A tryptophan sits among the helices of calpain small subunit 1, with oily side chains to one side of it and lysines nearby. That surface is the target of an 84-residue helical minibinder. Every structure here is computed, and every verdict on binding comes from a prediction, not an experiment.

Target sequence: ISEAAAQYNPEPPPPRSHFSNVEANESEEVRQFRRLFTQLAGDDMEVSATELMNILNKVVTRHPDLKTDGFGIDTCRSMVAVMDSDTTGKLGFEEFKYLWNNIKKWQCIYKQYDADRSGTIGSRELPGAFEAAGFHLNEQLYAMIVRRYSDENRNMDFDNFISCLMRLDAMFRCFKSLDRDGSGQIRVTLKEWLQLTMYS

Starting binder: SESEIDRLFREAKELYNELMRLIAEYRKDGGFTADEKRELISYFDIIFILLFILLKLLDEEGGDSEEVEEMMDEVWDQYIKVVQ

Predicted structure:
């Protein structure tokens, strides 16, 4: 697992540092997107798990190439939880933009690796799709993923594919943030371990 | 006298028409450069978030969102074609 973490090299998430300086240096494209996000989020400038679920499901359940019953509220709560750096239980602008960029990227990969156009990804196609997303996992991890996220026929639908990749991305980013010397190893207390894995 | 929903939907349609014109223009040379892709993606992102706002407003009013959902599907299909 430490070798897999050392080889994972996704696009970095946006910095989570000082917001006051971020706004001053934004491109016009990002500024326009931020203004529209503010209109979407409303008075508190954040999107809830319920709002995210409603938005995503209106898009994904109509798309004929994506087999899905839609994202459930528990899935959307997990997406918010893994992204919510300030523990408000909602997505701010930076978190929403990062999530949206990943969903766009992973949807394209999903469609690319649905070789028989069934709307699902079979277990044989899964390693290629995950490697295209930047995850280099071993056979044991793929078996665990199939058991948790695929149906009885070993087929993974769209919402489970996104859920799995969101979880993996968050786990790898968390590990890398704790692996300050890049050794591929971290040391945590039992309490810290429980806190890191509660959303798994 | 144009409602906010009507105005936002008109804006999304105008951006989409401009996006489709740019796609057609850039494809004349066979493929998209990295700068062209980046420009096209920025149009997609603005259109998507406008459509998200429309879906929220229509839900709040109890209005029919079918037309916005159909546009969302079309925009997604075009996005996939551009980045693939």
């Amino acid at each position: 697992i430490s070798e897999a973490a050392a080889q994972y090299n996704p696009e970095p998430p946006p910095p989570r540092s000082h917001f006051s300086n971020v706004e001053a240096n934004e491109s016009e494209e990002v500024r326009q997107f931020r203004r529209l996000f503010t209109q979407l989020a409303g008075d508190d400038m954040e999107v809830s798990a319920t709002e995210l679920m409603n938005i995503l499901n209106k898009v994904v359940t109509r798309h004929p190439d994506l087999k899905t019953d839609g994202f459930g509220i528990d899935t959307c709560r997990s997406m918010v939880a893994v992204m919510d750096s300030d523990t408000t239980g909602k997505l701010g602008f930076e978190e929403f933009k990062y999530l949206w960029n990943n969903i766009k990227k992973w949807q394209c990969i999903y469609k690319q690796y649905d070789a028989d156009r069934s709307g699902t990804i079979g277990s044989r196609e899964l390693p290629g799709a995950f490697e295209a997303a930047g995850f280099h996992l071993n056979e044991q991890l793929y078996a665990m993923i199939v058991r948790r996220y695929s149906d009885e026929n070993r087929n993974m639908d769209f919402d489970n594919f996104i859920s799995c990749l969101m979880r993996l991305d968050a786990m790898f980013r968390c590990f890398k943030s704790l692996d300050r010397d890049g050794s591929g190893q971290i040391r945590v207390t039992l309490k810290e371990w429980l806190q890191l894995t509660m959303y798994s | 006298s144009e409602s906010e929903i009507d105005r936002l939907f008109r804006e999304a349609k105008e951006l989409y028409n401009e996006l489709m014109r740019l796609i057609a223009e850039y494809r004349k040379d066979g493929g998209f450069t990295a700068d062209e892709k980046r420009e096209l993606i920025s149009y997609f992102d603005i259109i998507f978030i406008l459509l998200f706002i429309l879906l929220k407003l229509l839900d709040e009013e109890g209005g029919d969102s079918e037309e916005v959902e159909e546009m969302m599907d079309e925009v997604w299909d075009q996005y996939i074609k551009v980045v693939q």

The binder's second helix lies along the target's Phe33, Leu36, Leu40 and Trp100, while its third runs past Arg62 and Lys104. Each step mutates the best design so far and is compared with it.

What does F48H, in the binder's second helix, do?

Result: It comes out behind in the prediction. Phe48 packs against the target's Trp100; histidine keeps that contact and adds hydrogen bonds to Trp100 and Lys104. Those bonds may not repay the cost of partly burying a more polar ring.

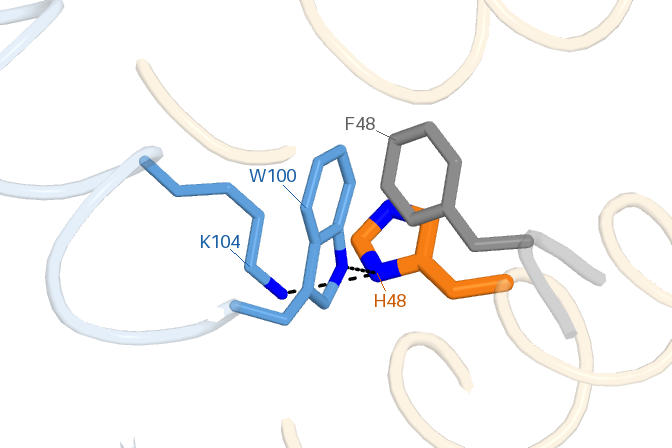
F48H beside Trp100 and Lys104, with the old side chain gray, the new one orange and target residues blue. Each close-up shows one of several predicted models, with close polar atoms joined by dashes; the description keeps to bonds found in a majority of the models.

How about E66P, in the third helix?

Result: The prediction stays about level, and the starting design is kept. Glu66 forms a salt bridge with the target's Arg62, whereas proline has no lasting contact, so that bridge seems dispensable.

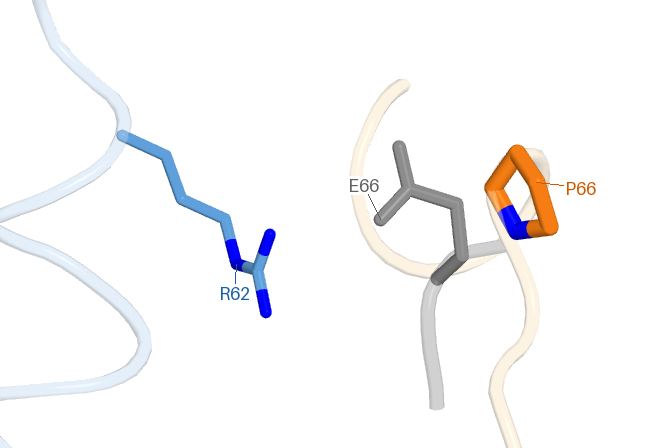
E66P with the target's Arg62.

What happens with E4P+L8I+L55Y+E66N?

Result: The modelled interaction gets much weaker. Beforehand, binder Glu4 hydrogen-bonds to the target's Gln39, Leu8 grazes it, Leu55 rests on Lys58 and Glu66 pairs with Arg62. The mutant cannot be placed reliably, and no single mutation can be blamed.

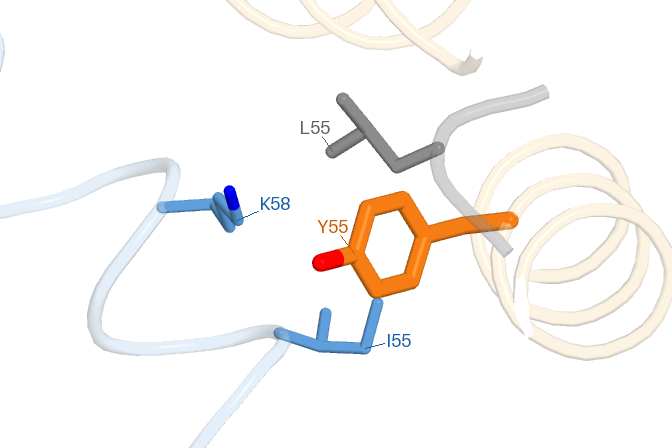
L55Y near the target's Ile55 and Lys58.

And I49Y+E69W+D73T+I80W?

Result: This set underperforms in silico, and its position on the target is uncertain. Binder Ile49 normally nestles among the target's Phe33, Leu36, Phe37 and Leu40, Glu69 and Asp73 pair with Arg62, and Ile80 touches Lys111. Crowding by three large rings or the loss of two acids could be responsible.

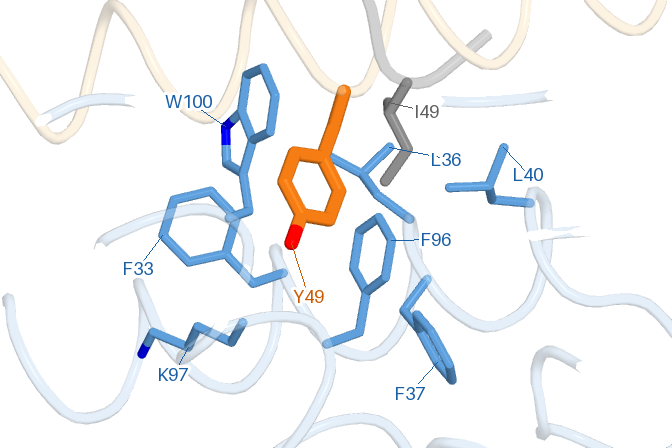
I49Y among the target's Phe33, Leu36, Phe37, Leu40 and Trp100.

Where does D45K+F52P+E69A+E70R lead?

Result: It is predicted to weaken binding greatly, and no trustworthy complex emerges. The binder gives up Asp45's bonds to the target's Trp100 and Lys104, Phe52's hydrophobic packing and Glu69's salt bridges. Proline in mid-helix and added positive charge facing a basic surface are both plausible causes.

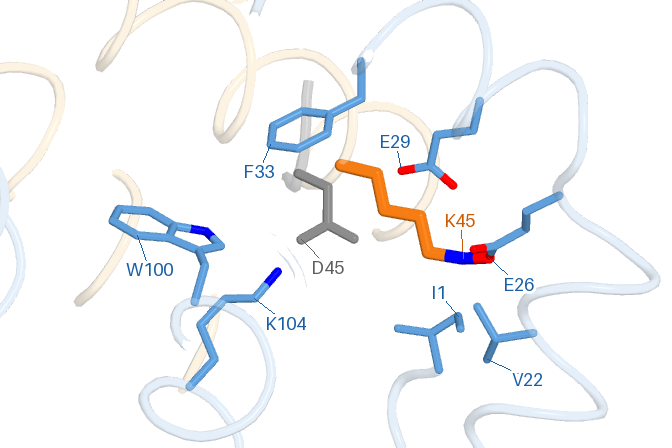
D45K with target residues including Phe33, Trp100 and Lys104.

What if the only mutation is E69D?

Result: Predicted binding hardly moves, and the mutation is set aside. Glu69 bridges to the target's Lys58 and Arg62, while the shorter aspartate reaches only Arg62. The second bridge apparently adds little.

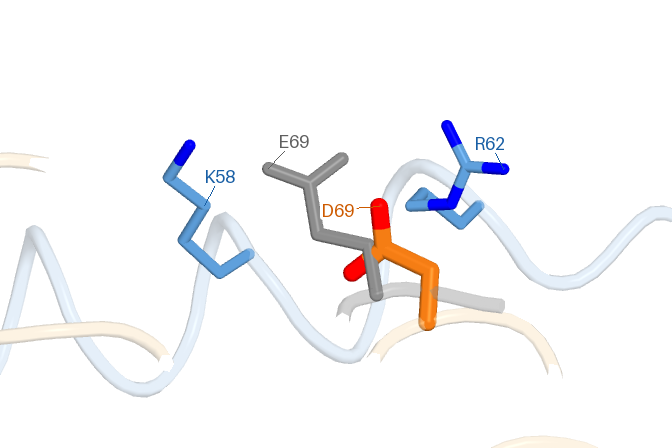
E69D beside the target's Lys58 and Arg62.

What comes of F52M, in the second helix?

Result: It comes out far ahead in the prediction and becomes the best design so far. Phe52 fills a hollow lined by the target's Leu40, Ile55, Val59, Phe96 and Trp100, and methionine touches all but Val59 in this model. Elsewhere, binder Trp76 gains a hydrogen bond to the backbone of Val59, and binder Asp59 meets Lys58. A flexible chain may let the helices settle better than a rigid ring does.

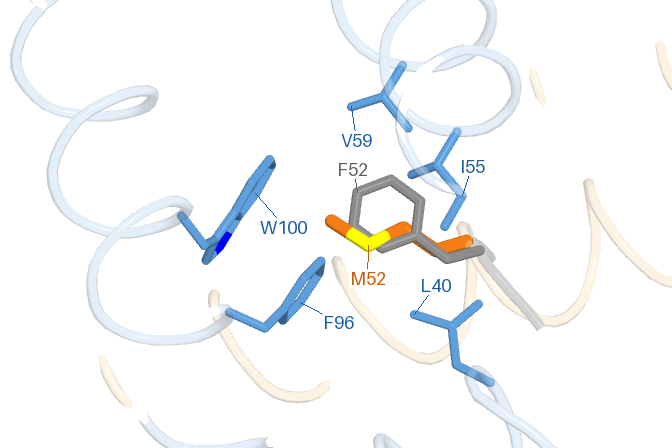
F52M among the target's Leu40, Ile55, Val59, Phe96 and Trp100.

With Met52 in place, what does W76S do?

Result: The design underperforms badly in silico. Besides its backbone hydrogen bond, Trp76 packs against the target's Val59, His63, Trp100, Lys104 and Gln107. Serine only brushes Lys104, so the third helix probably loses its main anchor.

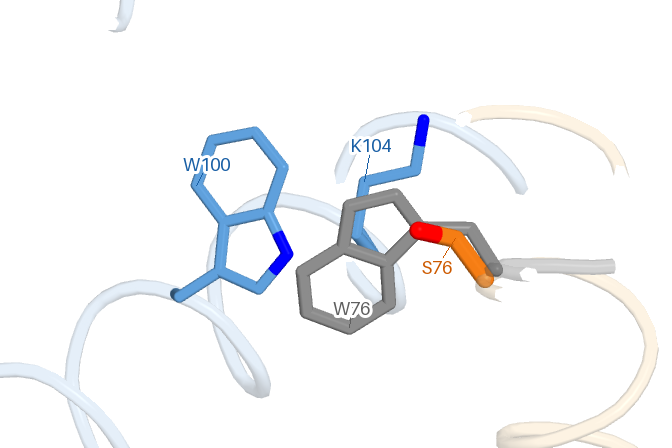
W76S near the target's Trp100 and Lys104, with the old binder laid onto the new pose.

How does L55D fare?

Result: The modelled interaction is essentially unchanged, so leucine stays. Either side chain at binder position 55 lies against the target's Lys58, but aspartate forms no salt bridge with it. An opposite charge nearby does not guarantee a gain.

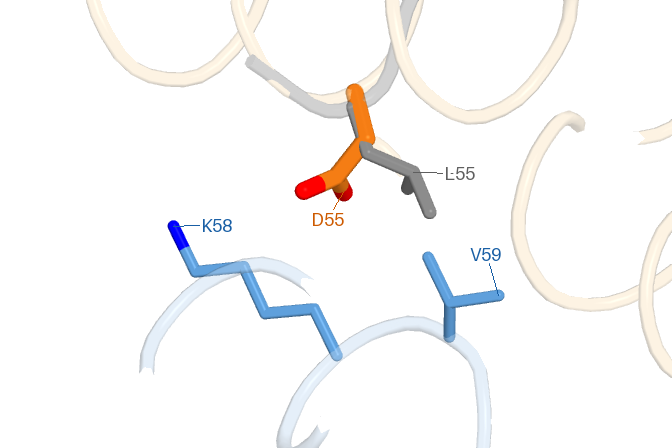
L55D next to the target's Lys58 and Val59.

What about Y79T, late in the third helix?

Result: The modelled interaction becomes far weaker. Tyr79 spans the target's Lys104 and Cys108, while threonine touches only Lys104. Binder Trp76 also loses its backbone hydrogen bond and Met52 its contact with Phe96, suggesting that the ring helps seat the wider interface.

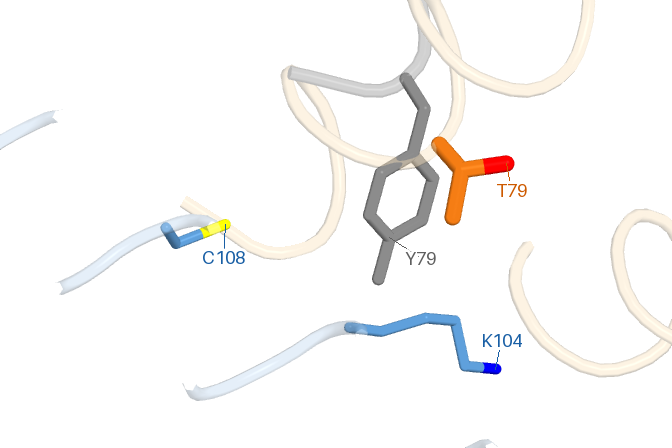
Y79T with the target's Lys104 and Cys108.

What does the charge reversal E70K bring?

Result: It finishes roughly even in the prediction and is not kept. Glu70 only skims the target's Arg62 and lysine finds no stable partner, as expected of a position at the margin.

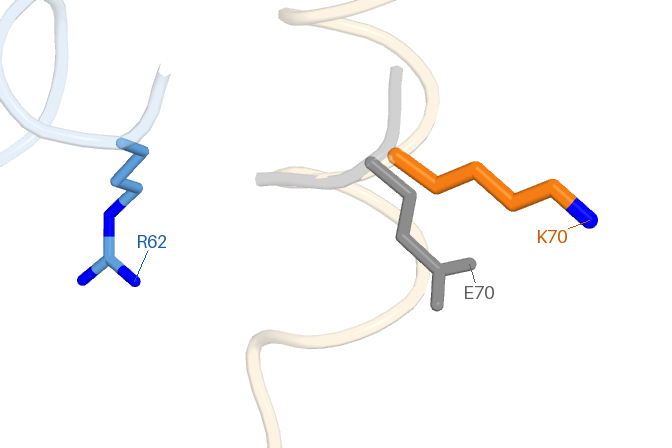
E70K near the target's Arg62.

And I80N, near the binder's end?

Result: It is predicted to strengthen binding and joins Met52 in the best design so far. Ile80 leans on the target's Lys111, whereas asparagine hydrogen-bonds to Gln107 and touches Cys108. A small amide probably suits this polar rim better than a hydrocarbon.

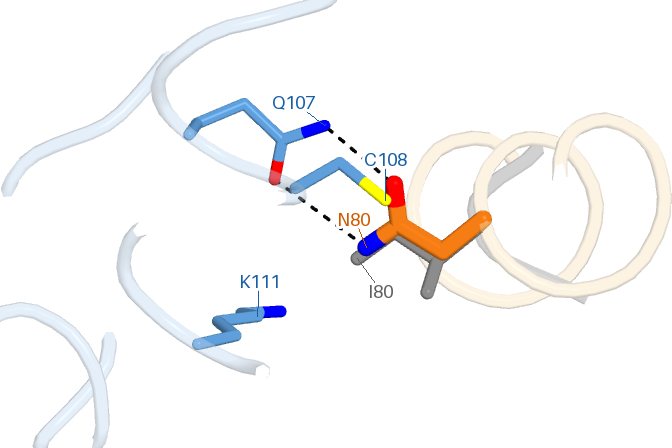
I80N beside the target's Gln107, Cys108 and Lys111.

What follows from I49M+L50K+E69D+D73R?

Result: The combination outperforms in silico, and all four mutations carry forward. Met49 keeps the target's Phe33, Leu36 and Phe37 but trades Leu40 for Phe96. Lys50 rests on Leu36 as leucine did, and Asp69 keeps the bridge to Arg62. Position 73 gives up its own Arg62 bridge, with arginine lying against Pro64 instead. E69D was neutral on an earlier design, but no mutation is isolated here, so the credit is shared.

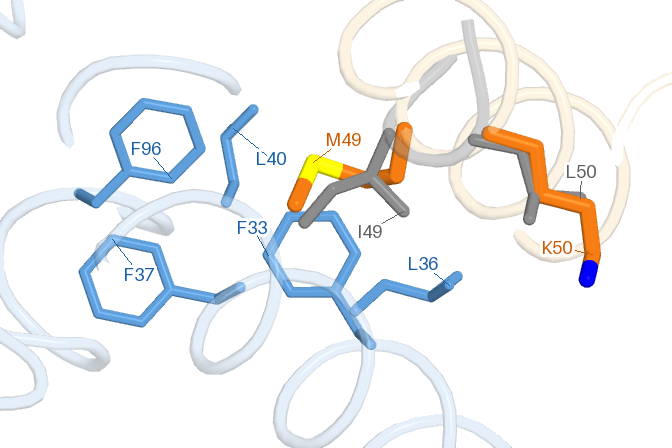
I49M and L50K with the target's Phe33, Leu36, Phe37, Leu40 and Phe96.

What is the effect of D45W, in the second helix?

Result: It falls far behind in the prediction. Asp45 touches the target's Phe33, hydrogen-bonds to Trp100 and forms a salt bridge with Lys104. Tryptophan merely packs against the last two, and binder Trp76 loses contact with Trp100. Bulk seems a poor replacement for well-placed polar bonds.

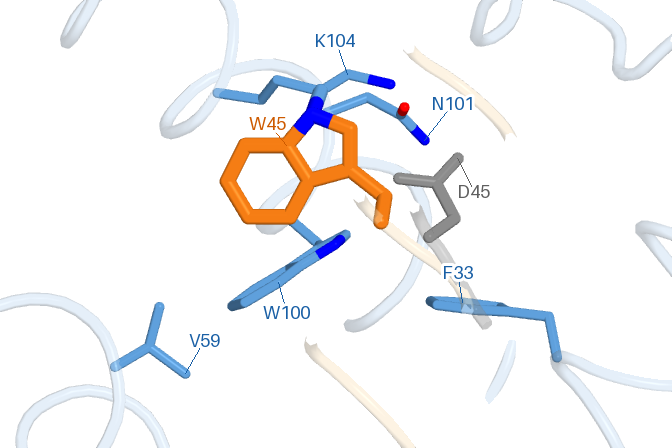
D45W near the target's Phe33, Trp100 and Lys104.

How does D45E+F48L+M72A+N80F compare?

Result: Binding is predicted to weaken sharply. Glu45 keeps the bridge to the target's Lys104 but not the hydrogen bond to Trp100. The smaller Leu48 and Ala72 both lose Val59, and Phe80 exchanges hydrogen bonds to His63 and Gln107 for packing on Cys108 and Lys111. Any of these losses could matter.

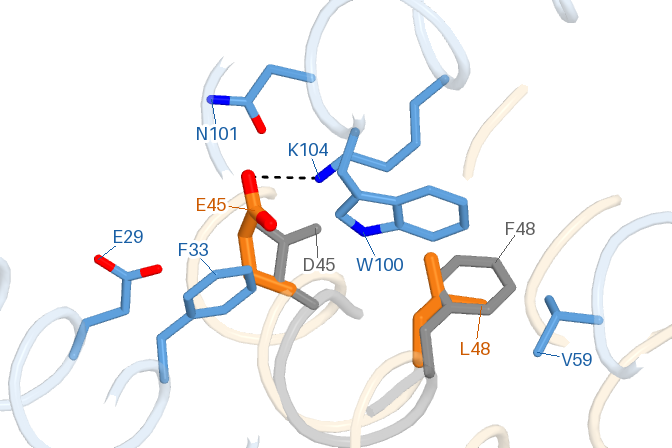
D45E and F48L with target residues including Phe33, Val59, Trp100 and Lys104.

What about F48L+L55E+D69M+N80L?

Result: The modelled interaction gets considerably weaker. Binder Glu55 gains a salt bridge to the target's Lys58, but Met69 cannot form one with Arg62, and Leu48 again loses Val59. Leu80 touches His63 and Gln107 without hydrogen-bonding, which hints that contact alone is not enough, though the mutations cannot be separated.

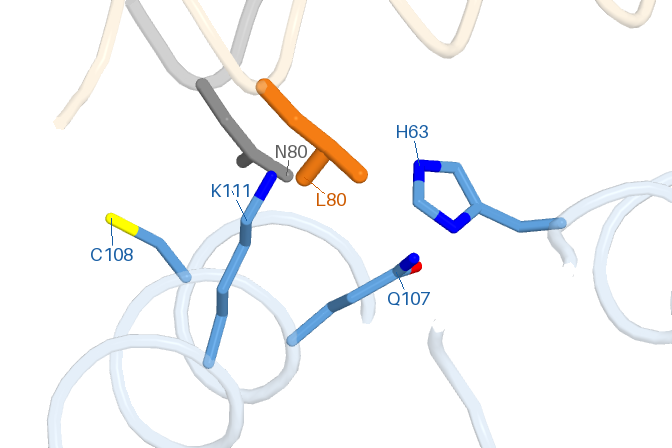
N80L beside the target's His63, Gln107, Cys108 and Lys111.

And what does E4Q+D45E+D59N+N80Y do?

Result: It underperforms by a wide margin in silico. Binder Gln4 preserves the hydrogen bond to the target's Gln39, but Asn59 drops a salt bridge to Lys58. Glu45 again misses Trp100, and Tyr80 lies on Cys108 and Lys111 without asparagine's bonds. These recurring losses are suggestive, but do not identify one cause.

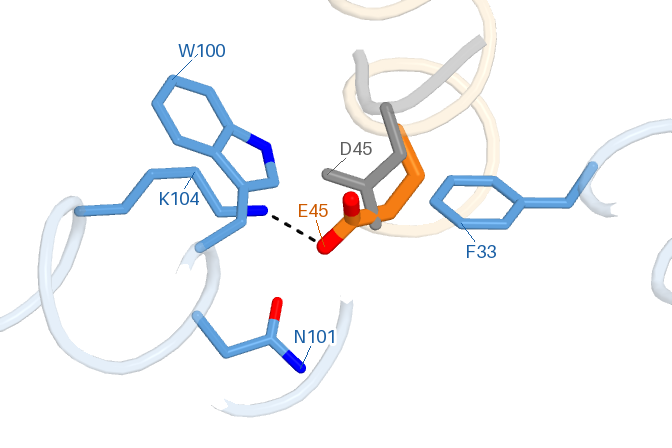
D45E with the target's Phe33, Trp100, Asn101 and Lys104.

The best design overall carries I49M+L50K+F52M+E69D+D73R+I80N. It comes out far ahead of the start in the prediction, with a confidently modelled interface.

Final binder: SESEIDRLFREAKELYNELMRLIAEYRKDGGFTADEKRELISYFDIIFMKLMILLKLLDEEGGDSEEVDEMMREVWDQYNKVVQ

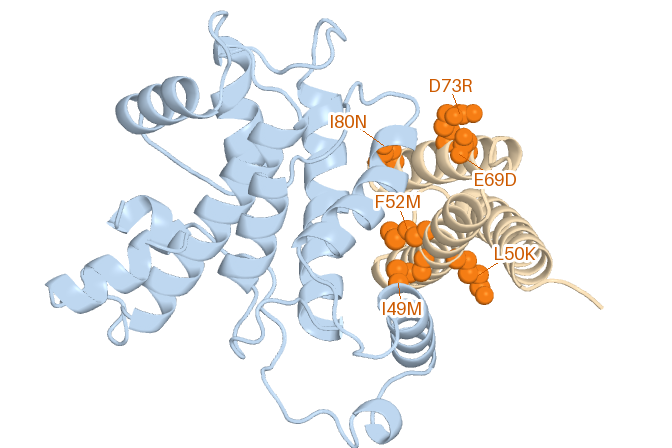
The final complex, with the target pale blue, the binder pale orange and side chains that differ from the start as orange spheres.

So what does this target want from a binder? The predictions favor hydrophobic side chains at binder positions 46, 49, 52 and 53, covering the target's patch from Phe33 to Leu40. Methionine is strongly preferred to phenylalanine at 52, while its value at 49 is known only in combination. They also favor large aromatics at binder positions 48, 76 and 79, around the target's Trp100 and Lys104.

Polar groups do best in the models where their reach matches a partner: binder Asp45 for the target's Trp100 and Lys104, and binder Asn80 for His63 and Gln107. An acid at 69 pairs with Arg62, and either length serves. Positions 55, 66 and 70 tolerate the single mutations tried.

The predictions argue against shrinking Trp76 or Tyr79, putting histidine at 48, or replacing Asp45 with a bulky ring. Less certainly, since the evidence comes from combined mutations, they also disfavor a longer acid at 45, large nonpolar or aromatic side chains at 80, and proline in the middle of the second helix.